Mutations in an antibody Fv modelled against a DUF6941 family protein

The starting design is an antibody Fv set against the strands and adjoining loops of a DUF6941 family protein from the Azotobacter group.

Target, possibly a single domain: MSRFAYSLFCDDVRHEINGKTSQIGIYQGSMYLATFPAHLPKLCIIISAVTPIENPFSELIFKAYMDVNLIFQFQLNKEQLDEAIASSPEAGDGTFRIVQTMGIVSPISFDQPCRIRLEVEADGETIECPGLRVIKAPEGMKIIG

Starting design: VH: EVQLVESGGGLVQPGGSLRLSCAASEFTLSSHYMSWVRQAPGKGLEWVSVIDSRGDTYYADSVKGRFTISRDSSKNTLYLQMNSLRAEDTAVYYCARSGKYHSFDYWGQGTLVTVSS VL: DIQMTQPPSPLFASVGDRVTITCRASQSIINLLAWYQQKPGKAPKLLIYKADTLESGVPSRFSGSGSETEFTLTISSLQPDDFATYYCQQTLQLPYTFGQGTKVEIK

The predicted pose of the binder on its target:
């Protein structure tokens, strides 16, 4: 399996001086909320697409949906990808390239339980990318807030 | 070559149920987004439902709660369970495969569903 | 929902004509638009995806252009086999939506 995608959902991202990031309030596959409708000041959605160095991306489209409704999309063409790769080192032991995007949705509202689902289209083909379930907290679960 | 063959259409009374099948050949159905698209007699095309490669399902508002898309990977077959049928559901139902950029690159021949008293 | 609008049918043309069919989206769909050809009693056939890219096996007289909200399908020299109904479809988001179709008929 040569290409894959992964995601991270969090409350906030802080950019550090040395070019790395701190991700604050990371969700582990589910977001639990006490009541609906619910409103959050921000949700950060980080999506990473990975390809072997010998099979570069020619076009990427990152899409995030709340169920069926598009909440953001981000498209990179060949020229933009080549520029991004030129400014980024190879990943792993030099056998992969990673292209990453971050969508910041501020504020975000949930009228009812839903799924935030992600699609990564790489050169027209859809790569599976894990999403986030937004669900009502089970009775007895402590929600500190 | 890729083929999609729908079956299970017919005449049904309002409030009735029907199950459509779409047999796929020459590709693994569960590796693609698969849709049902319908066309009322003399009308245009309307997307009905999709099942994605993870098995998650989505529906047009007009059928949500009444129709269920599913698949059986061992039979390489897509299904549409249609309940609480209404006259406005009368259409030719096509099974369609999503290709590049979610375009529908292969379609079945269609199966006619008629909902009439 | 994103509404797709095509000009009223029919569009009358003769063999050899250059035919242009337009499609308008109610909001930007970037370039995520497909074109289909459908003949009576047959399933639709994909012609163009991503607004301008020909599907394999489609004759080169077909071309597509446009972005954002305005798109065109062009047949450079109409052939007898091209009398059909043409649908545009946005592929950006669910529900996927189609234009109402533009029928190309013999003048």
């Amino acid at each position: 399996m040569s290409r894959f995608a992964y995601s991270l959902f969090c409350d906030d991202v802080r950019h550090e001086i040395n070019g790395k990031t701190s991700q604050i309030g990371i969700y582990q596959g589910s977001m639990y909320l006490a009541t609906f409708p619910a409103h959050l000041p921000k949700l950060c959605i980080i999506i990473s697409a990975v390809t072997p160095i010998e099979n570069p991306f020619s076009e990427l489209i990152f899409k995030a949906y709340m169920d069926v409704n598009l909440i953001f999309q981000f498209q990179l063409n060949k020229e933009q990808l080549d520029e991004a790769i030129a400014s980024s080192p190879e990943a792993g032991d030099g056998t992969f390239r990673i292209v990453q995007t971050m969508g910041i949705v501020s504020p975000i509202s949930f009228d009812q339980p839903c799924r935030i689902r992600l699609e990564v289209e790489a050169d027209g083909e859809t790569i599976e990318c894990p999403g986030l379930r937004v669900i009502k907290a089970p009775e007895g679960m402590k929600i500190i807030g | 070559e890729v083929q999609l063959v729908e079956s299970g259409g017919g005449l049904v009374q309002p409030g009735g149920s029907l199950r459509l099948s779409c047999a796929a050949s020459e590709f693994t159905l569960s590796s693609h987004y698969m849709s049902w698209v319908r066309q009322a007699p003399g009308k245009g095309l309307e997307w009905v439902s999709v099942i994605d490669s993870r098995g998650d399902t989505y529906y047009a508002d007009s059928v949500k709660g009444r129709f269920t898309i599913s698949r059986d990977s061992s039979k390489n077959t897509l299904y549409l369970q249609m309940n609480s049928l209404r006259a406005e559901d009368t259409a030719v139902y096509y099974c369609a495969r999503s290709g590049k950029y979610h375009s529908f690159d292969y379609w079945g021949q269609g199966t006619l569903v008629t909902v009439s008293s | 929902d994103i509404q797709m609008t095509q000009p009223p049918s029919p569009l009358f043309a003769s063999v050899g004509d250059r035919v242009t069919i337009t499609c308008r989206a109610s909001q930007s769909i970037i370039n995520l638009l497909a074109w289909y050809q459908q003949k009576p009693g047959k399933a639709p056939k994909l012609l163009i995806y991503k607004a301008d890219t020909l599907e394999s096996g489609v004759p080169s007289r077909f071309s597509g252009s446009g972005s954002e909200t305005e798109f065109t399908l062009t047949i450079s020299s109409l052939q007898p086999d091209d009398f059909a109904t043409y649908y545009c479809q946005q592929t950006l988001q669910l529900p996927y939506t189609f234009g109402q179709g533009t029928k190309v008929e013999i003048k």

Heavy and light chain residues carry the prefixes H: and L:, and target residues have none. Numbering is sequential along each chain. All structures and mutational effects described here are computed by a predictive model, not measured.

CDR-H3 lies against an acidic patch, where H:Y101 hydrogen-bonds to E59 and the G124 backbone, and H:H102 to E119 and E121. H:Y33 also bonds to E119, and L:K50 forms a salt bridge with E59. CDR-H2 reaches R115, R117 and E128, while CDR-L3 rests on V68 and L70. Each mutant is made from, and compared with, the best design so far, called the template.

(1) R to D at position H:54 leaves predicted affinity about the same. The CDR-H2 arginine packs on E128 and hydrogen-bonds to the C129 backbone. Aspartate keeps the packing but loses the bond and brings like charges together, while H:Y101 stops packing on E59. The arginine therefore seems dispensable. The template is unchanged.

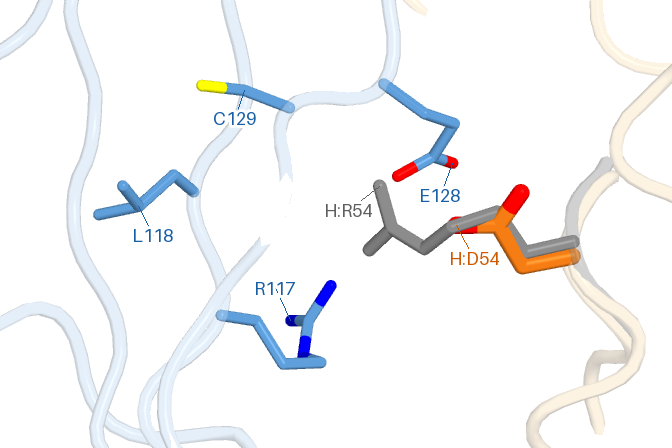
R to D at H:54 near target R117, L118, E128 and C129, with the old side chain gray, the new one orange and target residues blue. Only one of the repeated predictions is pictured each time, with dashes for its possible hydrogen bonds; only those that persist from model to model count as bonds in the text.

(2) Q to W at position L:93 is expected to reduce affinity sharply. In CDR-L3, glutamine packs against L70, whereas the tryptophan mutant has no reliable placement on the target. The indole may be too bulky here, and the glutamine stays.

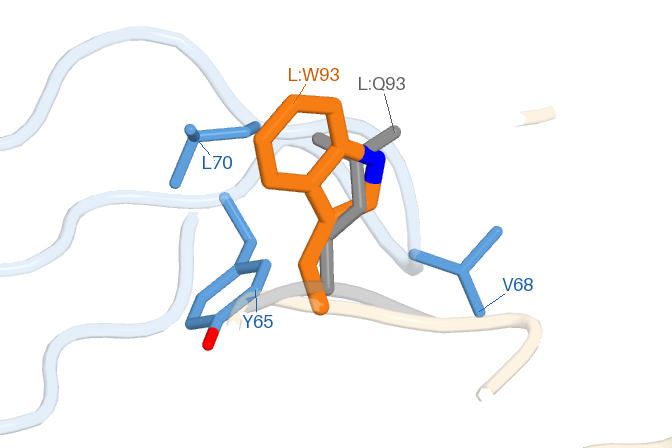
Q to W at L:93, with target Y65, V68 and L70.

(3) With L to M at position L:92, the Fv is predicted to bind worse. Methionine preserves this CDR-L3 residue's backbone hydrogen bonds to K63 and Y65 and its packing on L70, and also reaches Q73. The contacts do not explain the loss, although a more flexible side chain may cost more to immobilize. Leucine is retained.

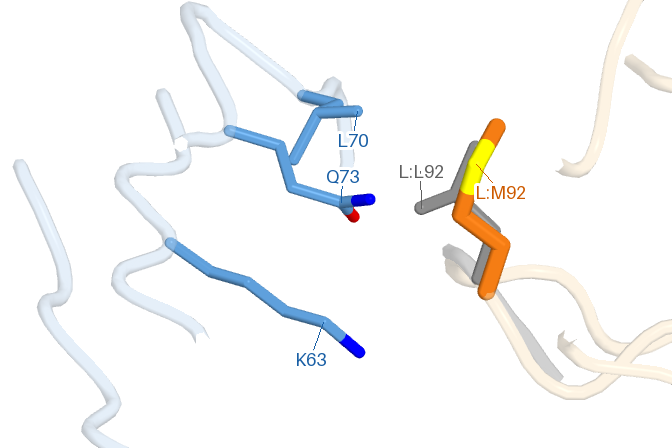
L to M at L:92, with target K63, L70 and Q73.

(4) Combining Y to N at position H:58 with L to M at position L:92 makes binding far less likely, by the model. The template's CDR-H2 tyrosine lies across V68 and R117, and its leucine on L70; the mutant cannot be docked with confidence. Methionine alone does less harm, suggesting that the short asparagine adds to the loss. Neither mutation is kept.

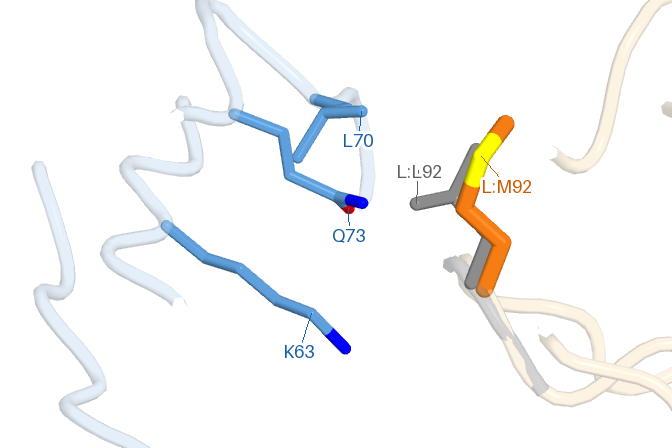
L to M at L:92, with target K63, L70 and Q73.

(5) Y to R at position H:58, together with L to G at position L:94, has little effect on predicted affinity. Arginine still packs on V68 and R117, perhaps offsetting its like charge beside R117. In CDR-L3, glycine only grazes V68, which leucine packs against. The separate effects are unresolved, and the template stands.

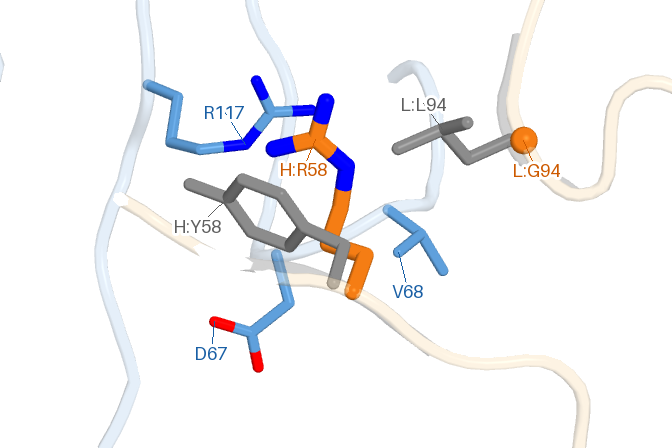
Y to R at H:58 and L to G at L:94, with target D67, V68 and R117.

(6) L to I at position L:94 is expected to enhance affinity. Both isomers pack on V68, and elsewhere H:Y33 loses its packing on E119, so no added contact accounts for the gain. The β-branched side chain may fit the valine better or steady the loop. This mutant becomes the template.

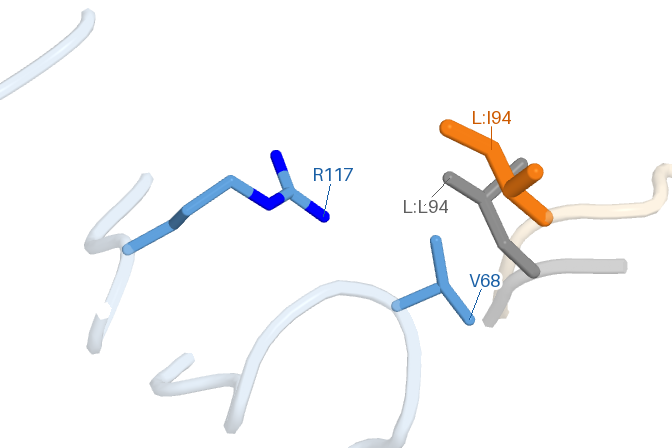
L to I at L:94, with target V68 and R117.

(7) A mutant carrying N to D at position L:31 and K to Y at position L:50 is predicted to bind far worse. The CDR-L1 asparagine only brushes Q75, but the CDR-L2 lysine pairs with E59. No dependable complex emerges. Losing that salt bridge and adding negative charge near an acidic surface could both contribute, and both mutations are dropped.

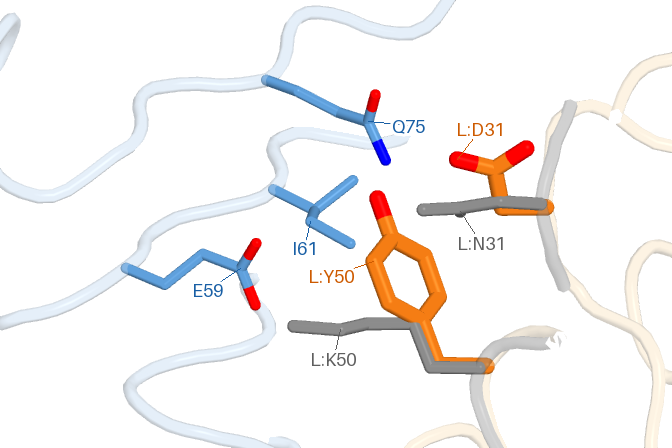
N to D at L:31 and K to Y at L:50, laid onto the template's pose, with target E59, I61 and Q75.

(8) R to H at position H:54 and K to H at position H:100 together lower predicted affinity greatly. H:H54 packs on E128 without the salt bridge that arginine makes in this template, and H:S53 loses its bond to E128. In CDR-H3, the lysine's packing on G124 gives way to glancing contact with D123 and G124. Because mutant 1 tolerates losing the arginine, H:100 is the likelier cause, though it is not tested alone. The template is retained.

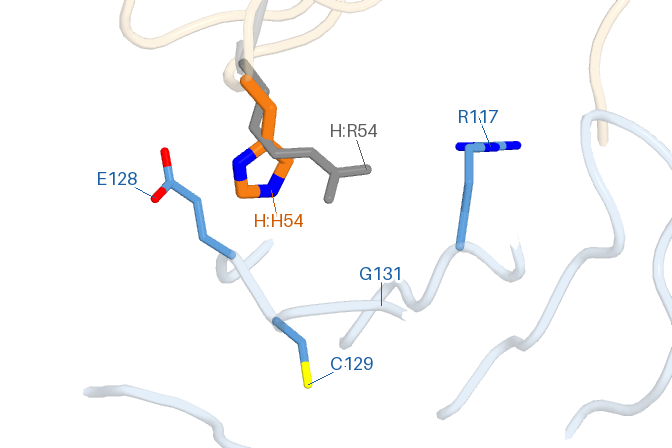
R to H at H:54, with target R117, E128, C129 and G131.

(9) With S to T at position H:53 and D to S at position H:56, the Fv is more likely to bind, by the model. Threonine gives up the serine's hydrogen bond and scarcely meets E128. H:D56, paired with R115 in the starting design, has no persistent contact in this template, and neither does its replacement. L:Q93 gains packing on Y65, but it also does so in mutant 8, so the contacts leave the improvement unexplained. Both CDR-H2 mutations enter the template.

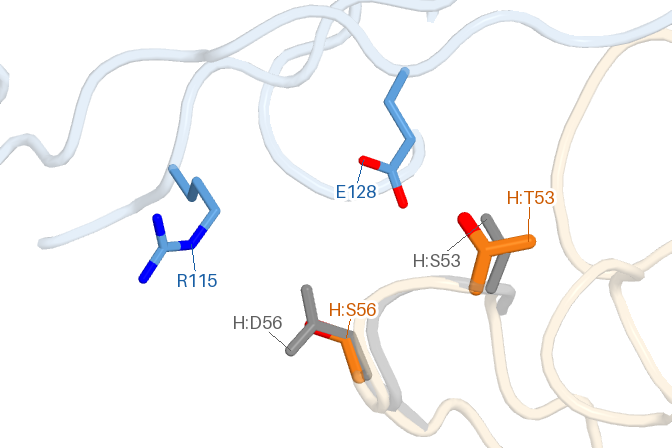
S to T at H:53 and D to S at H:56, with target R115 and E128.

(10) H to K at position H:102, paired with N to E at position L:31, is expected to reduce affinity severely. The histidine bridges E119 and E121, the asparagine lies at the edge of Q75, and the mutant has no trustworthy binding mode. Lysine complements the glutamates in charge but may not reproduce the imidazole's bonding geometry. The new acid at L:31 could also be responsible. Neither is adopted.

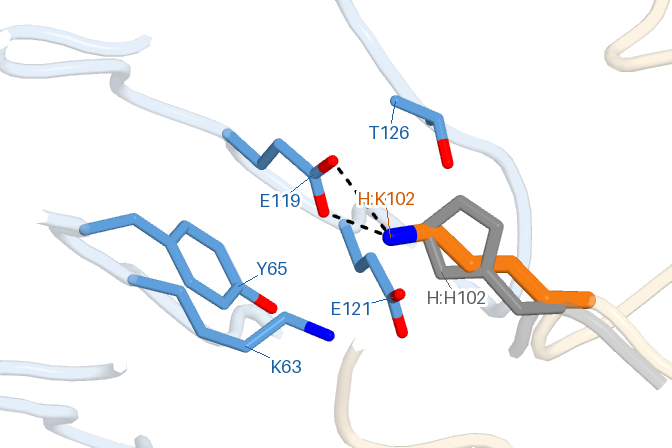
H to K at H:102, with target K63, Y65, E119, E121 and T126.

(11) The Fv with D to L at position H:52 and R to D at position H:54 is predicted to bind better. H:D52 has no lasting contact, whereas leucine packs on R117, plausibly along its aliphatic stem. H:54 stays peripheral, with slight contact to E128, C129 and P130 before and to R115 and E128 after. Packing also improves for H:Y33 on E119 and H:Y58 on R117. Leucine is the likelier contributor, since the H:54 mutation is neutral on an earlier template. Both are carried forward.

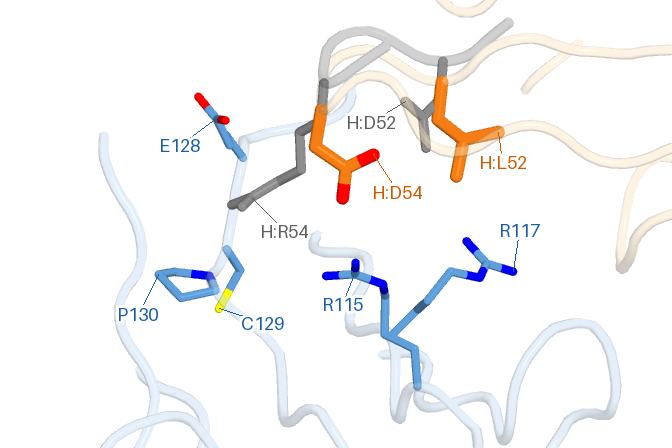
D to L at H:52 and R to D at H:54, with target R115, R117, E128, C129 and P130.

(12) Y to I at position H:58 with L to Q at position L:32 makes binding less likely, by the model. Isoleucine keeps V68 but no longer packs on R117. In CDR-L1, leucine by now only skims I61 and K63, and glutamine skims these and E121. Reduced cover of R117 is a plausible cause, though the mutations are not separated. The template stands.

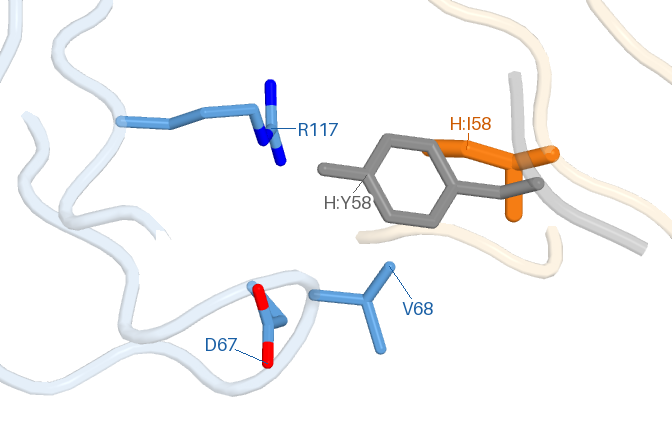
Y to I at H:58, with target D67, V68 and R117.

(13) Y to S at position H:33 is expected to reduce affinity. The CDR-H1 tyrosine packs on and hydrogen-bonds to E119, which serine appears too short to reach. H:H102 also loses its bond to E121, and new packing by H:H102 on E119 and L:K50 on E59 evidently does not compensate. Tyrosine is kept.

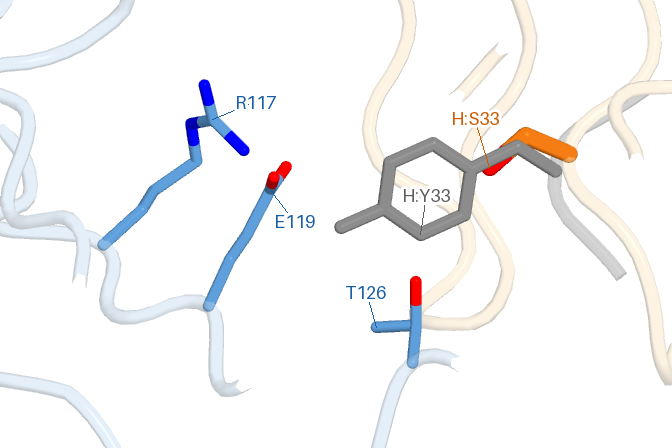
Y to S at H:33, with target R117, E119 and T126.

(14) Predicted affinity falls steeply with Y to K at position H:58 and K to T at position H:100. The original residues pack on V68 and R117, and on G124, respectively; the mutant's position is too uncertain to assign contacts. Mutant 5 tolerates a positive charge at H:58, so repulsion by R117 seems an incomplete explanation. As in mutant 8, losing H:K100 may matter. Both mutations are discarded.

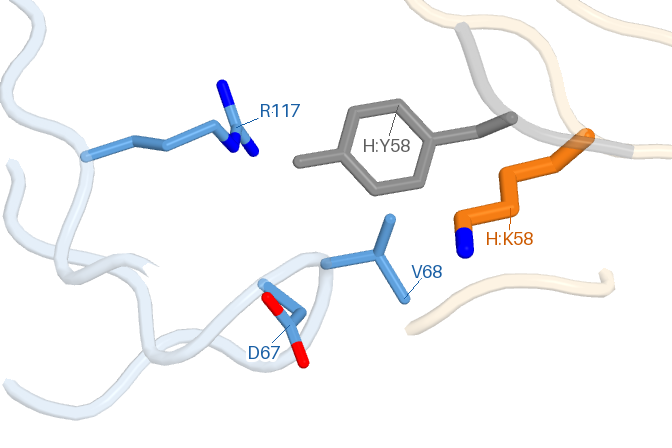
Y to K at H:58, with target D67, V68 and R117.

(15) With H to E at position H:102 and I to R at position L:94, the Fv is predicted to bind much worse. Glutamate pairs with K63 but sits close to E119 and E121, the histidine's former partners. Arginine trades the packing on V68 for a salt bridge with E119, and L:Q93 loses its hold on Y65 and L70. Repulsion and lost packing probably outweigh the new salt bridges, which include H:D54 with R117. The template is unchanged.

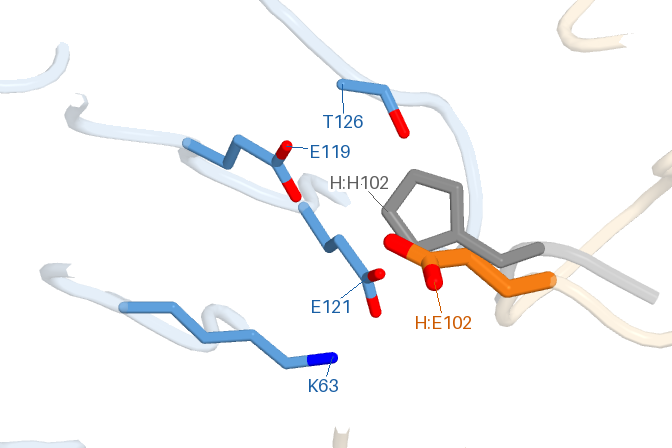
H to E at H:102, with target K63, E119, E121 and T126.

The best design overall is mutant 11, which carries H:L52, H:T53, H:S56, H:D54 and L:I94. Its interface is modelled with confidence, and it is predicted to bind far better than the starting design.

Final design: VH: EVQLVESGGGLVQPGGSLRLSCAASEFTLSSHYMSWVRQAPGKGLEWVSVILTDGSTYYADSVKGRFTISRDSSKNTLYLQMNSLRAEDTAVYYCARSGKYHSFDYWGQGTLVTVSS VL: DIQMTQPPSPLFASVGDRVTITCRASQSIINLLAWYQQKPGKAPKLLIYKADTLESGVPSRFSGSGSETEFTLTISSLQPDDFATYYCQQTLQIPYTFGQGTKVEIK

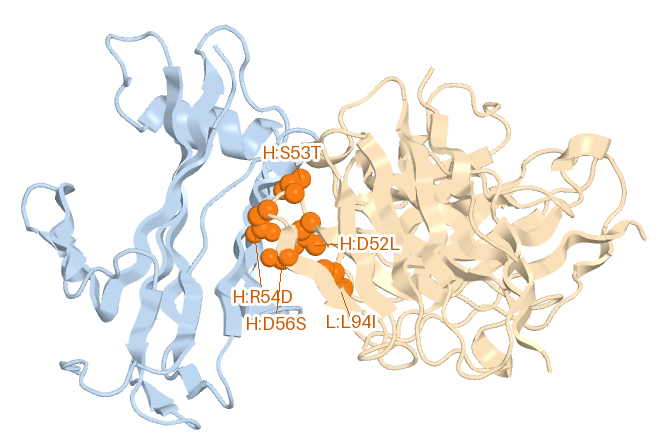
The whole final complex, with the target pale blue, the Fv pale orange and the side chains that differ from the start as orange spheres.

Against this target, the predictions favor precise hydrogen bonding to the acidic patch, flanked by nonpolar packing. E119 and E121 are best met by tyrosine at H:33 and histidine at H:102. H:Y101, never mutated, holds E59, I61, D123 and G124, with lysines at L:50 and H:100 engaging E59 and G124. Around V68, L70 and R117, the model prefers isoleucine at L:94, leucine at L:92 and H:52, glutamine at L:93, and a side chain at H:58, such as tyrosine, that spans V68 and R117. Polar contacts from CDR-H2 to R115 and E128 appear optional.

The predictions argue against tryptophan at L:93, methionine at L:92 and serine at H:33. On the weaker evidence of paired mutations, they also disfavor a charged replacement at H:102, an acid at L:31, shortening H:58, removing either lysine, and exchanging the packing on V68 for a salt bridge.